What a LuxR-type DNA-binding domain asks of a small helical binder

A phenylalanine near the C-terminal end of this target is the residue to watch: it is large, aromatic and available to a partner, and it has both greasy and positively charged neighbours. The target is an HTH luxR-type domain-containing protein from Alphaproteobacteria, and the binder is a minibinder, a small bundle of helices. Everything here, structures and binding effects alike, is computed; none of it has been measured.

The target sequence is: MASVAAPAFDARRAIEKIERRLGAIYVCLTDRERAVCARTMVGMTAEAIALDLGISMASVLTYRRRAYERYRVTHSNQFFLEMI

The binder's starting sequence, the first parent sequence, is: LNNLSAVDVKARLFSLIIDLVESGGKPSKVLEAELKALLEFVKNNPKTIKEVGKIIPSKDLKEILKKLEKKVGGSKLFPLYKEVIEEMIKIIEQ

Computed backbone of the complex, before any changes:
């Protein structure tokens, strides 16, 4: 019996919603930058993000740095604050 | 709401906040139910909420609450969002 349908919540759907909102607000982010930023925003470690996206941890750090530099943001909670 | 990790809690809160902001504060029975469930989880799972404090400091939660009040403070749902966030802050700061 699969318990994947914890009926009230699915973290993947929450991440997708955050990713969509980021794209709507921060239009110059690439697909990879949005994917990394959304996952960072919910508190995933760089290692966890790398596994989830199938890329190296070095790539995760690079995409995050590019996004932060482009929008002059210092941490992920600032990204969230500015998009609400 | 069983076995939520700190990441799951943060993701759920942020998703519910986006829902309220994007609707412009529109009443929703679904959001109300989801927020009440999250509030119960927060009250009953202080160890998990302490872990949430490691991925979002109480200072940032306070800033989020302030901005949410400015944007949608007139919403009938805002008091419930405030209650959730304040309970999290209380636990994190203990």

That phenylalanine is the target's F80. Around it lie the target's I18, M83 and I84, with K17 and R21 supplying positive charge, and M41, V42 and G43 forming a further patch. The binder's helix 1 covers most of this surface, and its helix 4 lies against the target's C-terminal end. Each variant below is compared with the parent sequence current at that point.

In the binder's helix 1, V7 rests against the target's V42 and G43, while E22 forms salt bridges with the target's R20 and R21. Can the V7Q and E22F variant out-bind the parent sequence? No, the prediction is a tie, and the parent sequence stays. Q7 keeps G43, now with a hydrogen bond to its backbone, but leaves V42. F22 gives up the salt bridges and lies against R21, I25, M83 and I84. Probably the new hydrophobic contact offsets the lost charge pairing.

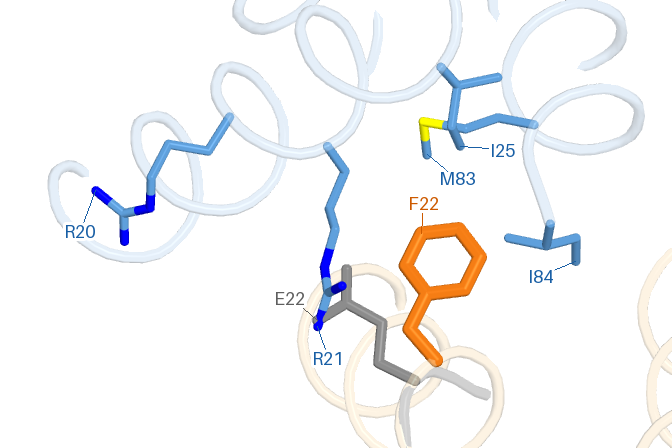
Close-up of E22F with the target's R20, R21, I25, M83 and I84; the old side chain is gray, the new one orange and the target's residues blue. Throughout, dashed lines are the polar contacts of just the one model drawn; the description keeps to bonds found in a majority of the models.

L4, in the loop before helix 1, touches the target's F9. K71, in helix 4, hydrogen-bonds to the backbone of I84 and lies against that residue. Could L4W and K71R cost the binder some of its grip on the target? No, the predicted grip stays as before, and the parent sequence is kept. W4 still meets F9. R71 keeps the hydrogen bond but not the packing, and sits near R21, a like charge. The tie plausibly reflects how much of the original chemistry survives.

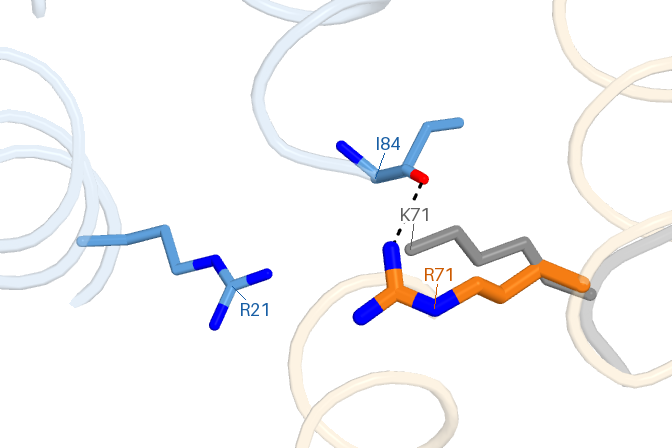
Close-up of K71R with the target's R21 and I84.

I17 and D19 are near neighbours in helix 1. I17 lies against the target's F80 and I84; D19 contacts K17 and forms a salt bridge with it. I17L plus D19L: good idea or bad idea for binding? Bad idea; predicted binding drops sharply, and the parent sequence stands. L17 keeps both of its contacts. L19 still touches K17, but an uncharged leucine cannot form the salt bridge, which may explain part of the loss. Nearby, S15 also loses its hydrogen bond to K17. The pair alone cannot divide the blame.

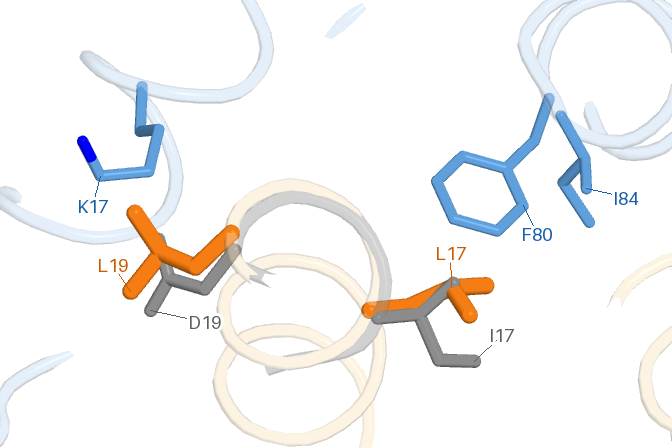
Close-up of I17L and D19L with the target's K17, F80 and I84.

Now I17L returns with a different partner, L1H. L1, at the start of the binder, makes only marginal contact with the target's A8 and F9, and I17 again meets F80 and I84. Does this variant strengthen the binding of the binder to the target? No, predicted binding stays about the same, so the parent sequence is unchanged. H1 has no steady contact, while L17 still reaches F80 and I84. Leucine is as greasy as isoleucine, which probably makes it acceptable here. The tie also hints that D19L mattered more in the previous variant.

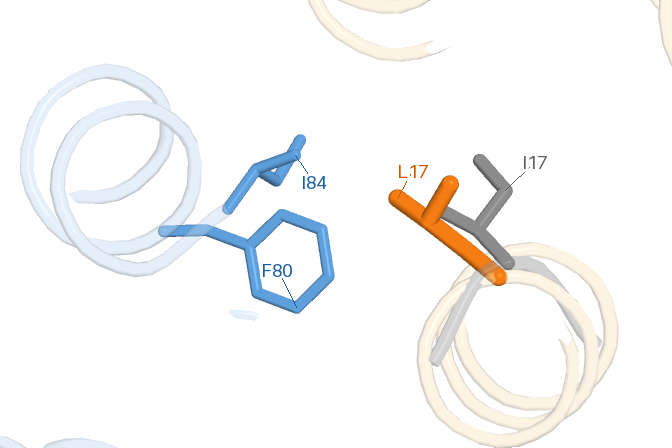
Close-up of I17L with the target's F80 and I84.

V7 touches the target's V42 and G43. I18, farther along helix 1, nestles among K17, I18, R21 and F80 of the target. Explain what V7I and I18Y together do to the binding of the binder. They impair it badly, by prediction, and the parent sequence remains. I7 keeps its contacts and adds M44, but Y18 retains only K17 and R21. E22 also loses its salt bridge with R20. A likely reason is that tyrosine, bulkier and more polar than isoleucine, gives up the hydrophobic contact with the target's I18 and F80.

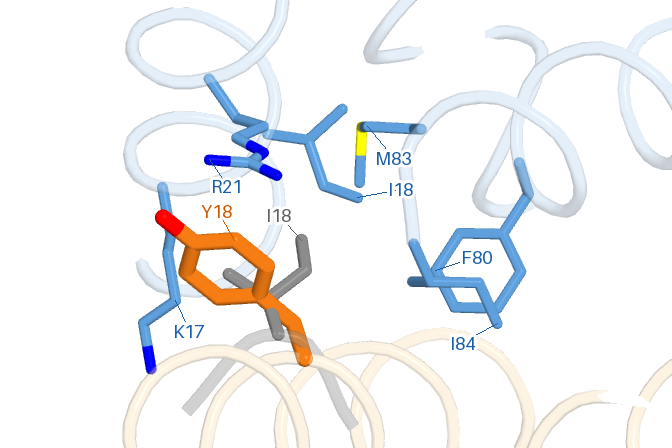
Close-up of I18Y with the target's K17, I18, R21, F80, M83 and I84.

The same isoleucine, I18, with the same target neighbours, is next replaced by glycine, while D19, which pairs with the target's K17, becomes glutamate. Rank I18G and D19E against the parent sequence: which is predicted to bind the target more strongly? The parent sequence does, by a wide margin, and it is retained. E19 keeps both the contact and the salt bridge with K17. G18 has only a faint touch on R21. Glycine has no side chain to fill the space, the likeliest source of the loss, although D19E was not tried alone.

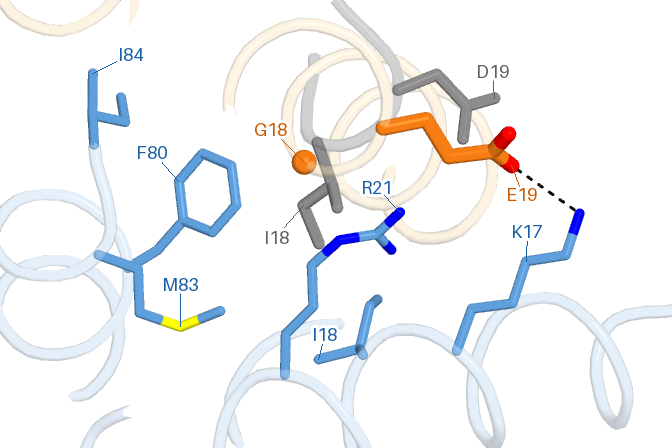
Close-up of I18G and D19E with the target's K17, I18, R21, F80, M83 and I84.

V7 rests against the target's V42 and G43 from helix 1; P57, in the loop before helix 4, makes a marginal contact with N77. Can the V7T and P57S variant out-bind the parent sequence? No, it is predicted to tie, and the parent sequence carries on. T7 holds V42 but loses G43, and S57 has no steady contact. Elsewhere, the binder's I18 gains M83. Threonine is close to valine in size, which may be why the exchange is tolerated.

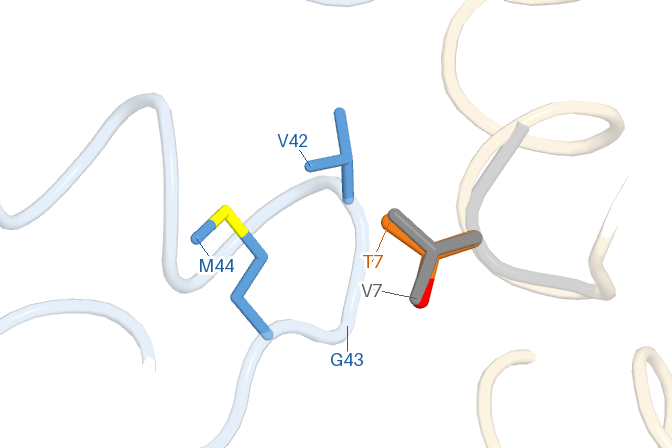
Close-up of V7T with the target's V42, G43 and M44.

I18 contacts the target's K17, I18, R21 and F80, and D19 forms its salt bridge with K17. Could I18Q and D19Y cost the binder some of its grip on the target? Yes, the grip is predicted to loosen greatly, and the parent sequence is kept. The model does not place this variant reliably, so there are no new contacts to interpret. Even so, the exchange puts a polar side chain where a hydrophobic one sat and removes a negative charge facing a lysine, and either change could plausibly hurt.

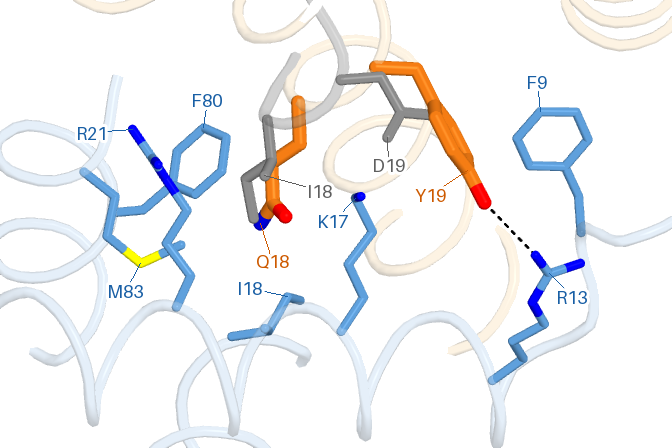
Close-up of I18Q and D19Y with the target's F9, R13, K17, I18, R21, F80 and M83.

F14, in helix 1, lies against the target's M41 and F80. K71, in helix 4, hydrogen-bonds to the backbone of I84 and touches that residue. F14K with K71E: good idea or bad idea for binding? Bad idea; predicted binding falls heavily, and the parent sequence stays. Again the placement is too uncertain to give trustworthy contacts. A charged lysine is a poor match for the hydrophobic surface that F14 covers, a probable contributor, but K71E also reverses a charge and may share the blame.

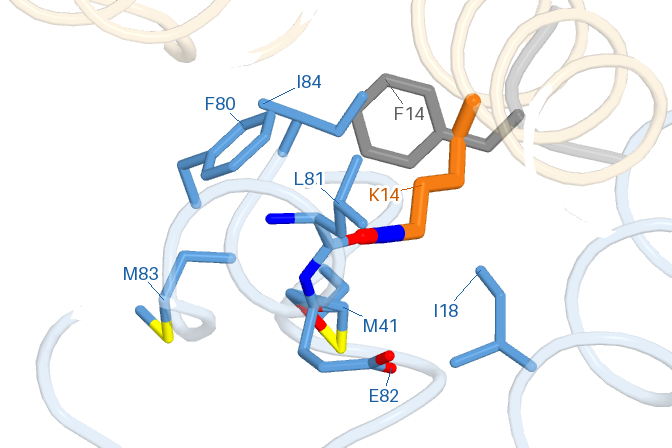
Close-up of F14K with the target's I18, M41, F80, L81, E82, M83 and I84.

V7T appears again, this time beside D60S. V7 touches the target's V42 and G43, while D60, in helix 4, hydrogen-bonds to N77 and lies against it. Does the variant strengthen the binding of the binder to the target? No, predicted binding stays about the same, and the parent sequence is not replaced. T7 keeps V42 only. S60 still lies against N77 but without the hydrogen bond. The surviving contacts may be enough, as if neither position were critical.

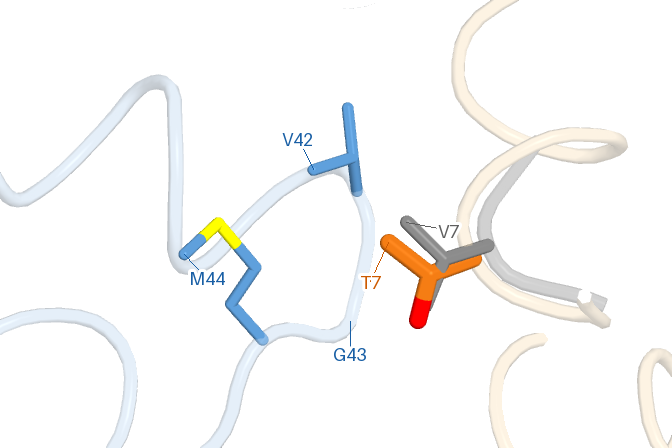
Close-up of V7T with the target's V42, G43 and M44.

E40, in helix 2, has no steady contact with the target; E63, in helix 4, lies against L81. Explain what E40K and E63K do to the binding of the binder. They are predicted to enhance it, and this variant becomes the new parent sequence. K40 still touches nothing on the target, and K63 still meets L81. I18 gains M83, while V21 loses I84. These contacts do not really account for the gain. The target's E82 follows L81 in sequence, so less repulsion between negative charges is one possibility, not an established cause.

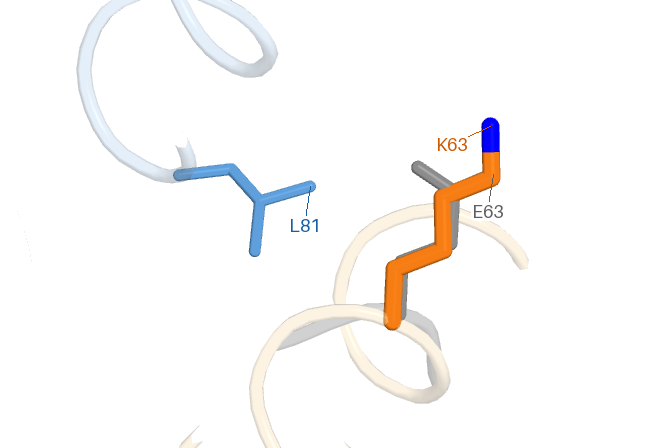
Close-up of E63K with the target's L81.

In the new parent sequence, F14 and I64, on helices 1 and 4, both lie against the target's F80. Rank F14H and I64V against that parent sequence: which is predicted to bind more strongly? The parent sequence does, clearly, and it is kept. V64 still touches F80, and H14 touches both F80 and the target's I18. Contact alone therefore does not explain the loss. Histidine is more polar than phenylalanine, which may suit this greasy surface less well, but I64V could also contribute.

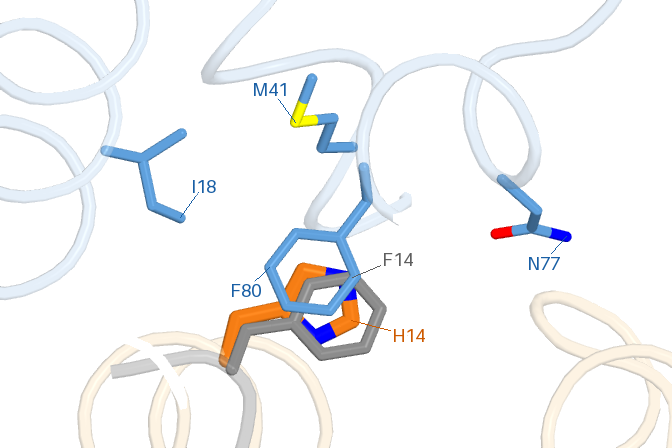
Close-up of F14H with the target's I18, M41, N77 and F80.

I17 meets the target's F80 and I84. Its neighbour I18 meets K17, I18, R21, F80 and M83. Can the I17V and I18L variant out-bind the parent sequence? No, it is predicted to fall short, and the parent sequence remains. Yet V17 and L18 keep all the contacts of the residues they replace. K67, in helix 4, gains a hydrogen bond to the backbone of I84 but loses its packing against L81. The contacts leave the loss unexplained; a less suitable fit of the altered side chains is only a guess.

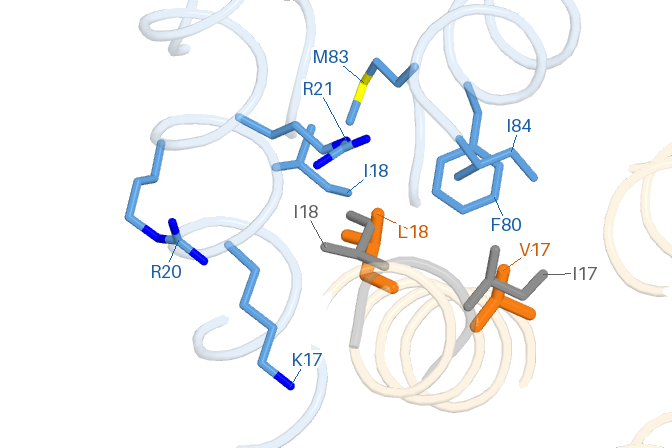
Close-up of I18L and I17V with the target's K17, I18, R20, R21, F80, M83 and I84.

F14 lies against the target's F80, and I18 against K17, I18, R21, F80 and M83. Could F14S and I18V cost the binder some of its grip on the target? Yes, the predicted grip loosens severely, and the parent sequence holds its place. S14 touches F80 and the target's I18, but V18 reaches only K17 and R21. Both replacements are smaller, so lost hydrophobic coverage is a reasonable explanation, though the two effects cannot be separated.

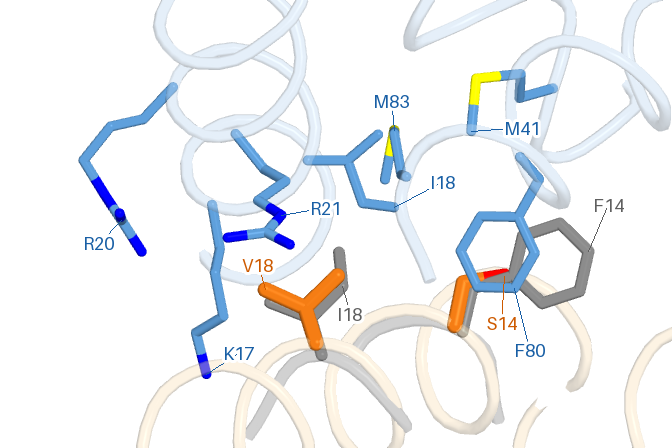
Close-up of I18V and F14S with the target's K17, I18, R20, R21, M41, F80 and M83.

Neither P27, in a loop, nor Y81, in helix 5, has steady contact with the target. P27D with Y81F: good idea or bad idea for binding? Good idea, according to the prediction: affinity rises, and the variant becomes the parent sequence. D27 and F81 still do not touch the target, and I64 even loses its contact with F80. The contacts offer no explanation, and nothing shows which substitution matters.

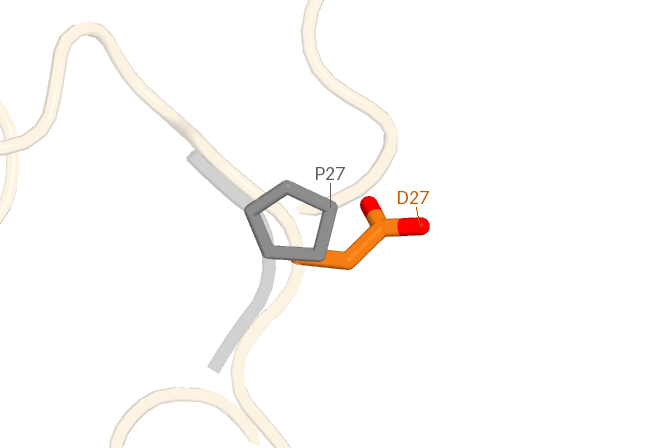
Close-up of P27D, with no target residue close enough to be drawn.

In this parent sequence, L4 makes a marginal contact with the target's F9, and A11, in helix 1, rests against V42. Does the L4Y and A11L variant strengthen the binding of the binder to the target? No, predicted binding gets much weaker, and the parent sequence is unchanged. Y4 has no steady contact, whereas L11 touches F9, A11, A14, I15 and V42 of the target. More contact does not mean a better prediction here. Leucine is much larger than alanine, so crowding is a plausible cause.

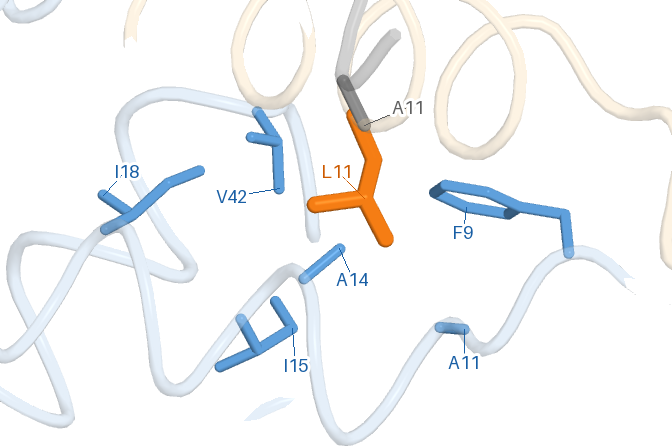
Close-up of A11L with the target's F9, A11, A14, I15, I18 and V42.

The overall best is therefore the parent sequence that carries E40K, E63K, P27D and Y81F, predicted to bind far better than the starting design. The final binder sequence is: LNNLSAVDVKARLFSLIIDLVESGGKDSKVLEAELKALLKFVKNNPKTIKEVGKIIPSKDLKKILKKLEKKVGGSKLFPLFKEVIEEMIKIIEQ

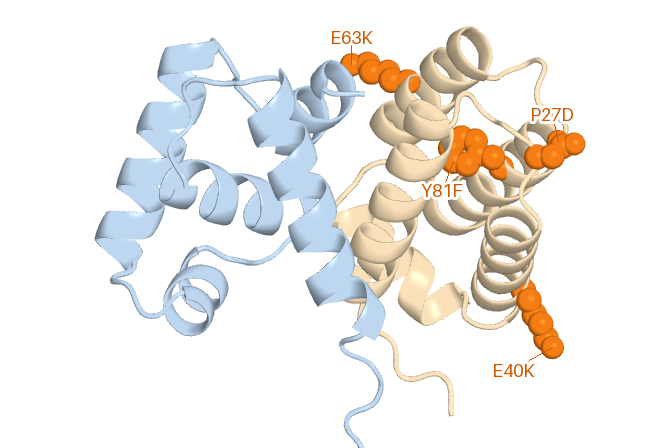
The whole final complex, with the target pale blue, the binder pale orange and the side chains that differ from the start shown as orange spheres.

What, then, does this target want from a binder? The predictions favor a hydrophobic core on helix 1. At position 18, isoleucine is the safest choice: tyrosine, glycine, glutamine, leucine and valine all appear in weaker variants, though always with a second substitution. At 14, phenylalanine is favored over lysine, histidine and serine, with the same caution. Position 17 accepts leucine, while valine was tried only in a losing pair. At 11, small alanine looks preferable to leucine.

Around that core, charge deserves care. D19 pairs with the target's K17, and keeping an acid there is sensible; glutamate preserves the pairing, but its own effect is unresolved. K10 was never varied; in the final model it hydrogen-bonds to N77 and to the backbone of M41. Position 71 tolerates arginine, while glutamate was tried only alongside F14K.

Other positions look more forgiving. Glutamine or threonine at 7, tryptophan at 4, phenylalanine at 22 and serine at 60 all appear in variants predicted to tie. The gains come with lysines at 40 and 63, then with D27 and F81, mostly away from the target, so distant positions are worth exploring even when contacts cannot say why. Best avoided are polar or undersized replacements at 14 and 18, loss of the acid at 19, and added bulk at 11.